Side-chain substitutions in a minibinder against the ribonuclease P protein

Target, the ribonuclease P protein component from Pseudomonadota: MPVWHPEIMAGGACFPRRARLTGRNAFADVFAQPIKSSDRQFTVLARANLLGYPRLGLAISRKVAKSAVARNRIKRVVRESFRYHQLEIGGLDCVVMGRAGLAEQDSAVLFTALQRHWRKLAGSCVPS

Starting design, a minibinder of 92 residues: SEEERNSPTGKSLRRLLAIAKAIKDKKQKVDILKNLLSLFEAFPGDTKLERRVFIKALKRLKRLLKKAGDSPEIKELVKRADALIKKLEAMN

The two are predicted to dock like this:
Amino acid sequence: MPVWHPEIMAGGACFPRRARLTGRNAFADVFAQPIKSSDRQFTVLARANLLGYPRLGLAISRKVAKSAVARNRIKRVVRESFRYHQLEIGGLDCVVMGRAGLAEQDSAVLFTALQRHWRKLAGSCVPS
Amino acid sequence: SEEERNSPTGKSLRRLLAIAKAIKDKKQKVDILKNLLSLFEAFPGDTKLERRVFIKALKRLKRLLKKAGDSPEIKELVKRADALIKKLEAMN
């Protein structure tokens, strides 16, 4: 499995616009009956979809990371981790929320934490 | 093999394919399988283990497509799946 580094985007992995979880209804569907994975850095919610590919929503609040620069860094790490692991995540709609102290962590630590979350969520989802 | 069955990606793909198999609406089934095939085309697999997992999932996807019908769209999707299987096998 790859570790975080600036050139991870140079691979064949793609984050298409269709993979963005957008709109109030799509987020609400995930929040209604999610499968959850939490650690010190993130809470990740997931729900099975019938699309054949995963979707990602981000909820990185100012409470978690006050500066816009910090929030953008965290969002970039999450998007890169999601993009790289799309096949493992599979047919899940995911919402990634940050937790307090997130902005103080190295990008590599965040990337590793997300890998664990994707694996846990992919292992926990029930087909029906 | 047991490594393939225990792969986190392999488990996720088996669940997605099981969902597709259970869908009664053939148009919806084909759409999900088409979307999954497109995702495979974007990810060549970094290791021999990953490529073996992908090949196995692609063979299952191909079988599901064939059971769904023989329309021109389905025949084209089967051709795409076969091409990708051959590409992955050549990389091993």

The site spans a target helix carrying R83, Y84, Q86, L87 and E88, the loop that follows it, and another loop running through L50, L51, G52 and Y53. It extends to the stretch from R119 to P127, near the target's C terminus. In the starting design, binder helix 2 lies against target L87, E88 and the C-terminal stretch, while helix 3 reaches from target L50 across to L87. The binder's next loop and helix 4 also meet the target helix.

All structures and outcomes here are computed, with each effect taken from a model's assessment of the predicted interface and none confirmed by experiment. Each trial makes one substitution in the reference, meaning the best design so far, which at first is the starting design.

1. T to S at position 9, in binder helix 2, is predicted to diminish binding. T9 rests against target L87 and E88, whereas the serine variant cannot be placed reliably on the target. Serine keeps the hydroxyl but lacks the methyl group, which suggests that threonine's branched, partly nonpolar shape is what counts here. The reference keeps T9.

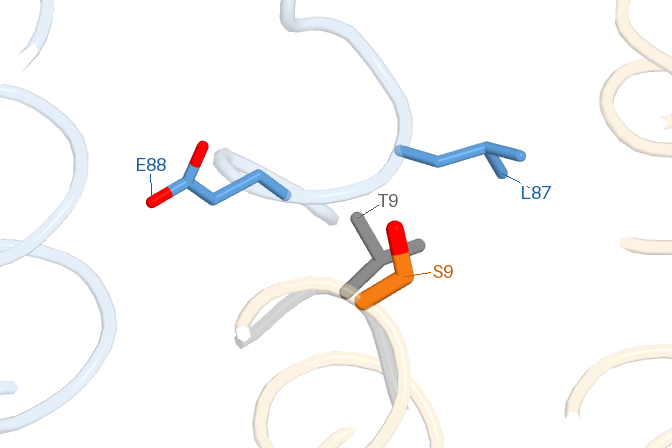
T to S at position 9 beside target L87 and E88, with the old side chain in gray, the new one in orange and target residues in blue. Dashes in these pictures mark polar contacts in a single prediction; the text counts only contacts that most of the models share.

2. With F to M at position 43, in the loop after binder helix 3, the design is predicted to bind more weakly. F43 touches target A13, R83, Y84, Q86 and L87, and the variant's position on the target is uncertain. A flexible methionine probably covers this patch less well than a flat, rigid ring, so F43 stays.

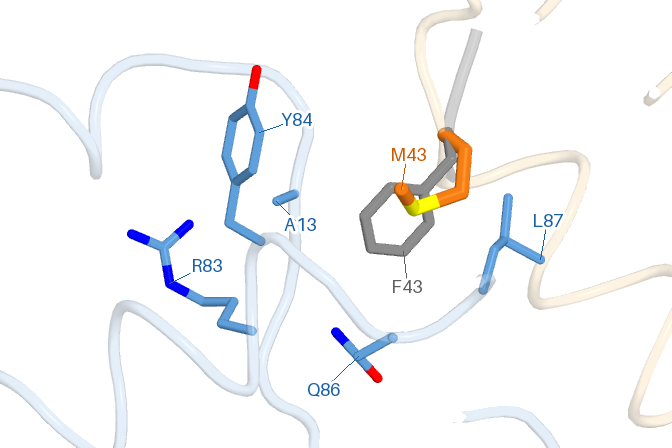
F to M at position 43, overlaid on the reference pose, with target A13, R83, Y84, Q86 and L87.

3. L to I at position 36, in binder helix 3, is predicted to stabilize the complex. L36 only grazes target G52, while I36 sits against it. Binder I32 also gains contact with target L51 and G52, and binder L39 with target P54, although binder F43 loses target A13 and Y84. Moving the branch closer to the backbone may let the helix settle against the target loop, where glycine has no side chain in the way. This variant becomes the reference.

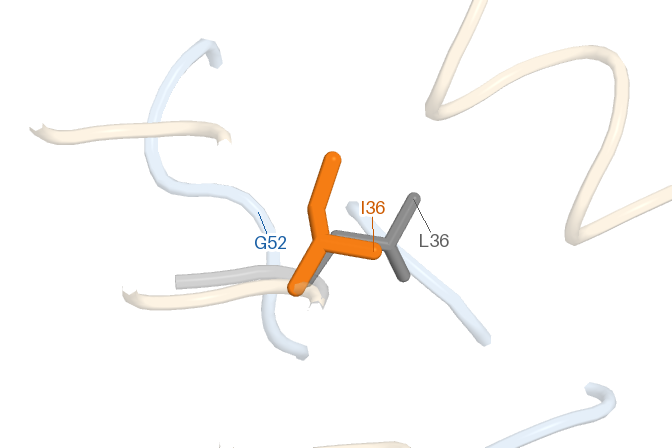
L to I at position 36, with target G52.

4. After I to L at position 32, also in helix 3, predicted binding is greatly reduced. I32 lies along target L50, L51 and G52, and the leucine variant yields no dependable arrangement of the complex. Since the two residues are equal in size, the likely cause is shape: isoleucine branches at the beta carbon, and leucine one carbon farther out. I32 is retained.

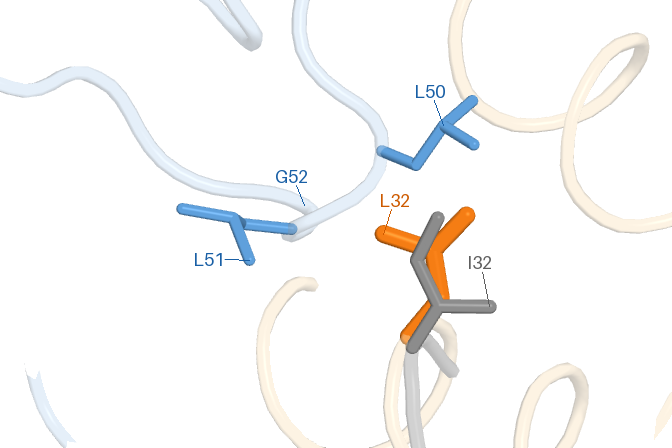
I to L at position 32, overlaid on the reference pose, with target L50, L51 and G52.

5. L to N at position 39, in helix 3, is predicted to destabilize the complex severely. In the reference, L39 nestles against target P54 and L87, but how the variant docks is unclear. Asparagine resembles leucine in outline, yet its amide needs hydrogen-bond partners, which these nonpolar side chains cannot supply. That mismatch may explain the loss, and L39 stays.

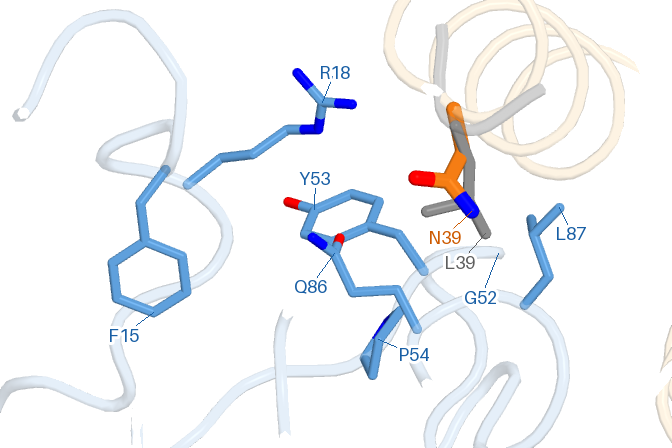
L to N at position 39, with target residues including Y53, P54, Q86 and L87.

6. With F to R at position 54, in binder helix 4, the design is predicted to bind much more tightly. Both side chains lean on target L87, and binder L13 now reaches that residue too. Arginine can make nonpolar contact through its long stem while leaving its charged tip in water, though the contacts alone do not explain so large a gain. R54 joins I36 in the new reference.

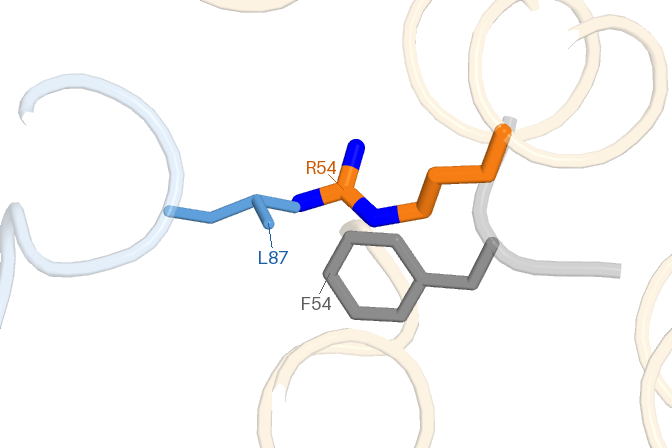
F to R at position 54, with target L87.

7. K to Q at position 11, in helix 2, is predicted to diminish binding. K11 lies against target G123 and V126, whereas Q11 only brushes G123. Lysine's reach, and perhaps its positive charge, appears to suit this C-terminal stretch. The substitution is dropped.

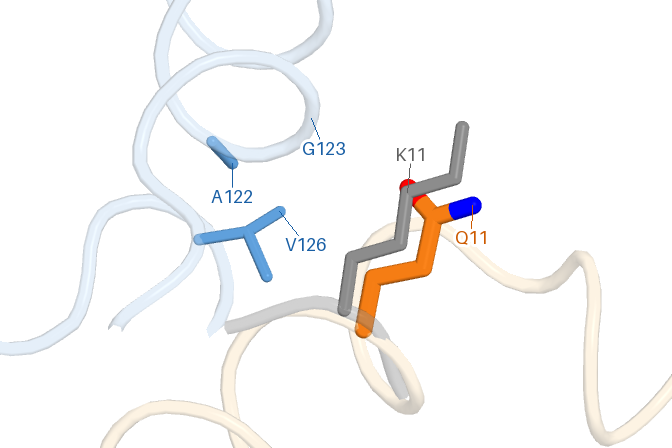
K to Q at position 11, with target A122, G123 and V126.

8. For K to I at position 11, predicted binding is also reduced. Isoleucine gives up lysine's contact with target V126 and merely skims A122 and G123. Binder R15 gains contact with target A122, apparently without making up the difference. With both a polar and a nonpolar replacement falling short, length or charge seems to matter more than hydrophobicity, and K11 remains.

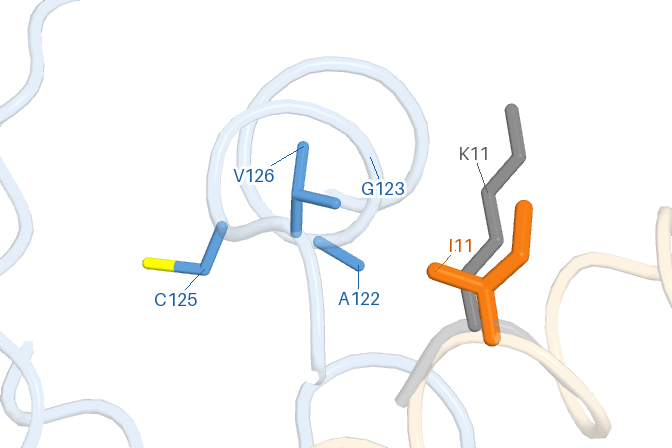
K to I at position 11, with target A122, G123, C125 and V126.

9. F to Y at position 43, in the binder loop, is predicted to destabilize the complex. Tyrosine preserves the current contacts of F43 with target Q86 and L87, and adds hydrogen bonds to Q86 and the backbone of target R83. The contacts therefore do not account for the loss. One possibility is that taking the hydroxyl out of water costs more than the new bonds return. The reference keeps F43.

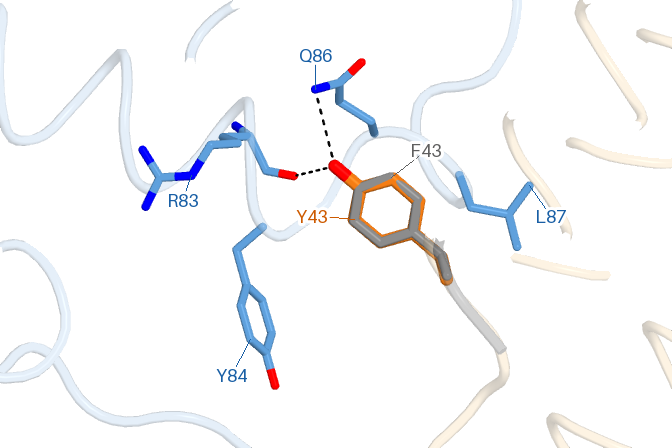
F to Y at position 43, with target R83, Y84, Q86 and L87.

10. With N to E at position 35, in helix 3, the design is predicted to bind far more weakly. N35 forms a hydrogen bond to the backbone of target L51 and rests on G52 and Y53, while the variant has no trustworthy placement. Glutamate is longer, charged and unable to donate a side-chain hydrogen bond, any of which could spoil a close fit to this loop. N35 stays.

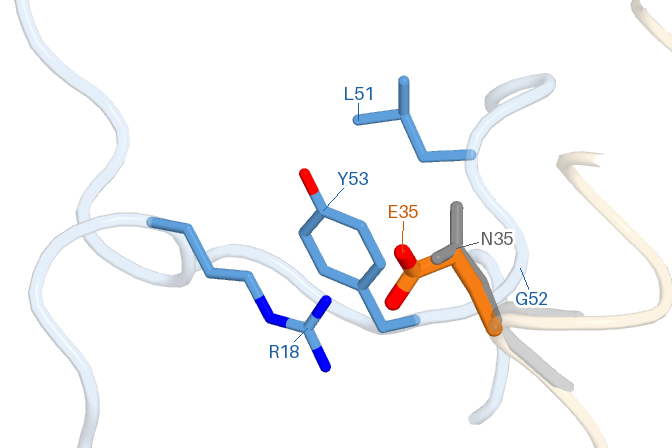
N to E at position 35, overlaid on the reference pose, with target R18, L51, G52 and Y53.

11. P to L at position 8, in helix 2, is predicted to diminish binding sharply. P8 tucks against target E88 and R119, and the leucine complex is too uncertain for its contacts to be read. Proline is compact and restricts the backbone, often usefully near the start of a helix. Leucine may crowd the target or loosen that geometry, and P8 is kept.

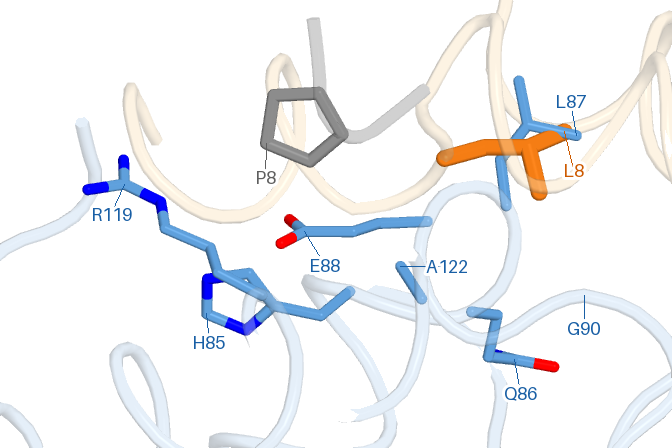
P to L at position 8, overlaid on the reference pose, with target residues including L87, E88, R119 and A122.

12. L to D at position 16, in helix 2, is predicted to boost binding. L16 touches target G52 and G90, whereas D16 forms a hydrogen bond to the backbone of target G91. Binder S12 trades a backbone hydrogen bond with target L87 for one with I89, and loses its packing against E88. Binder L39 gains target Y53, while binder L13 leaves target L87. Glycines leave the backbone accessible, so a short hydrogen-bond acceptor plausibly suits this loop better than a hydrocarbon does. D16 is carried forward in the new reference.

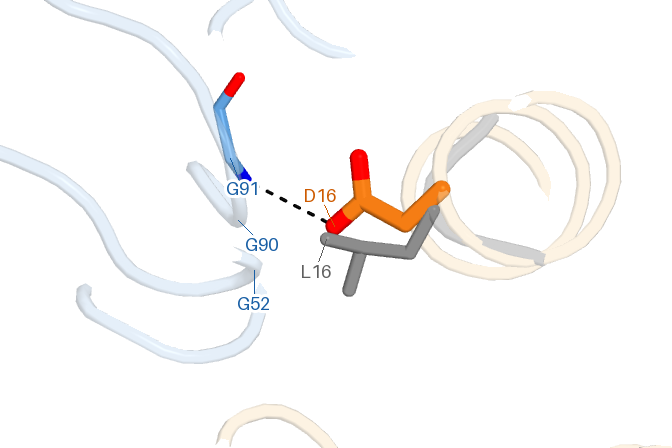
L to D at position 16, with target G52, G90 and G91.

13. After I to V at position 32, in helix 3, predicted binding is essentially unchanged. Valine holds on to target L51 but lacks isoleucine's contacts with L50 and G52. Set beside the large loss with leucine, this suggests that beta branching matters more here than the extent of contact. With no clear gain, the reference keeps I32.

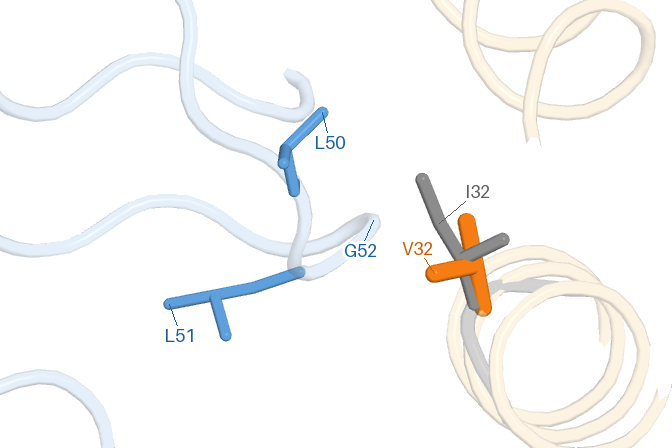
I to V at position 32, with target L50, L51 and G52.

14. R to V at position 15, in helix 2, is predicted to destabilize the complex greatly. R15 forms a hydrogen bond to the backbone of target I89 and stretches along L92, C125 and P127. V15 reaches only target G123, which binder K11 no longer touches. A short nonpolar side chain seems unable to replace arginine's bridge between these parts of the target, so R15 stays.

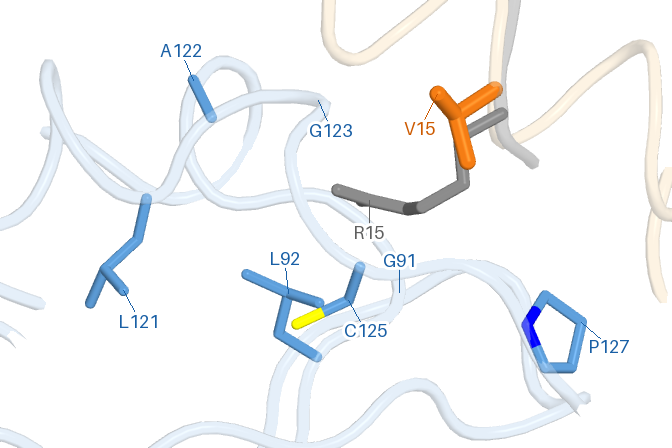
R to V at position 15, with target residues including L92, G123, C125 and P127.

15. With L to F at position 39, in helix 3, the design is predicted to bind more weakly. L39 now sits against target Y53 and L87, while the ring meets P54, Q86 and L87. Binder N35 also loses contact with target G52. The rigid, bulkier side chain may nudge the helix away from its fit to the loop, and the substitution is not kept.

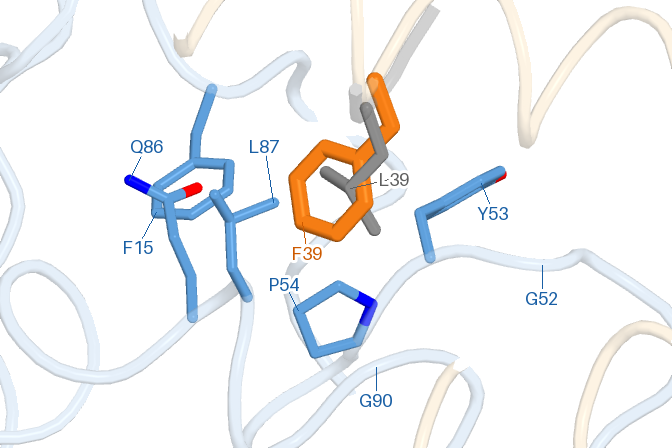
L to F at position 39, with target residues including G52, Y53, P54, Q86 and L87.

16. L to M at position 39 leaves predicted binding about the same. Methionine preserves leucine's contacts with target Y53 and L87 and adds P54 and Q86, to no evident benefit. Taken with the asparagine and phenylalanine results, this points to a preference for a medium-sized nonpolar side chain without a ring. L39 remains in the reference.

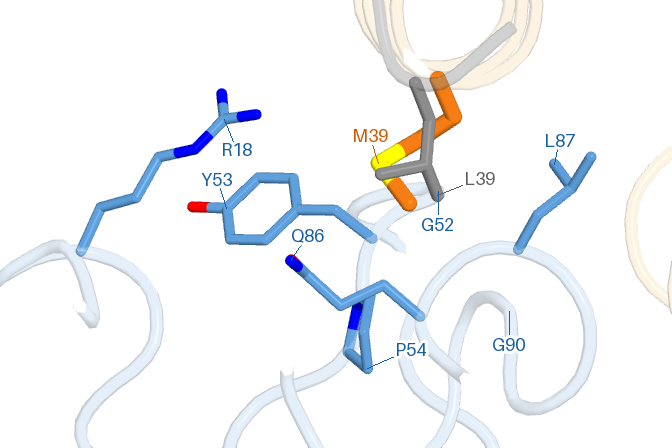
L to M at position 39, with target residues including Y53, P54, Q86 and L87.

17. For T to I at position 9, in helix 2, predicted binding is roughly unchanged. Either residue rests on target L87, although in the variant binder R15, N35 and L39 lose contact with target P127, G52 and Y53, respectively. Isoleucine shares threonine's branch and serine shares its hydroxyl, so the two trials together suggest that the branch is the useful feature. T9 is retained.

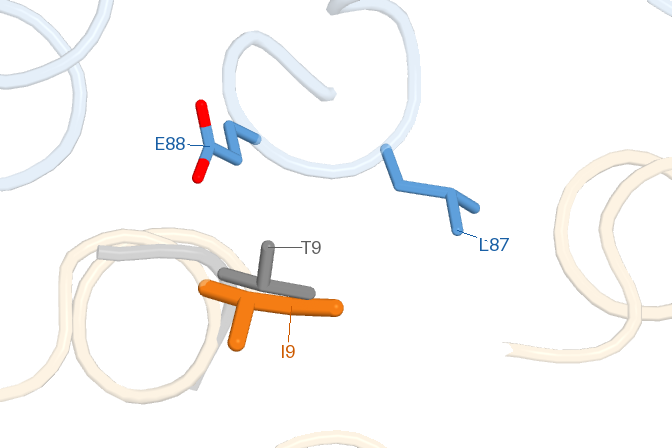
T to I at position 9, with target L87 and E88.

The best design of the series is the reference from trial 12. It combines L to D at position 16, L to I at position 36 and F to R at position 54, and is predicted to bind much more tightly than the starting design, with a confidently modelled interface.

Final sequence: SEEERNSPTGKSLRRDLAIAKAIKDKKQKVDILKNILSLFEAFPGDTKLERRVRIKALKRLKRLLKKAGDSPEIKELVKRADALIKKLEAMN

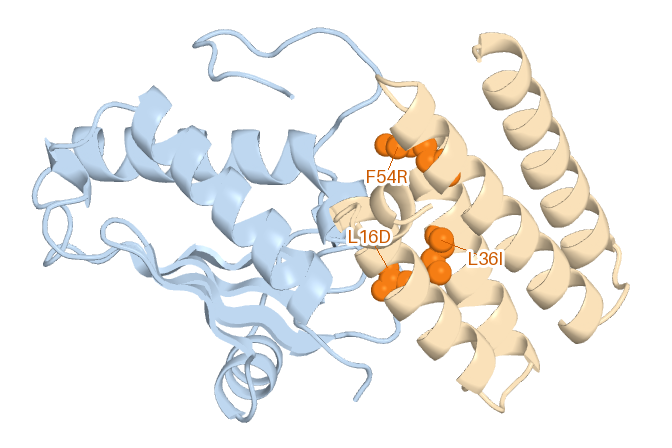
The whole final complex, with the target in pale blue, the binder in pale orange and the side chains that differ from the start as orange spheres.

Against this target, the predictions favor a binder that surrounds target L87 with nonpolar surface. That means a beta-branched T or I at binder position 9, L or M at 39 and F at 43. At binder position 54, R is strongly preferred to F, for reasons the contacts leave open. Along the target loop from L50 to Y53, shape appears decisive, with I or V favored at binder position 32 and I at 36.

The predictions also favor polar side chains that reach the target's backbone: binder S12 to target E88 and I89, binder R15 to target I89, binder D16 to target G91 and binder N35 to target L51. A compact P8 and a long K11 on the binder complete the contact with the target's C-terminal stretch.

The substitutions most to avoid are L at binder position 8 or 32, V at 15, E at 35 and N at 39. Smaller predicted losses come with S at 9, Q or I at 11, F at 39, and M or Y at 43. As binder M39 and Y43 show, extra contacts do not by themselves improve predicted binding, so each side chain is best judged by how its shape and polarity match the surface it faces.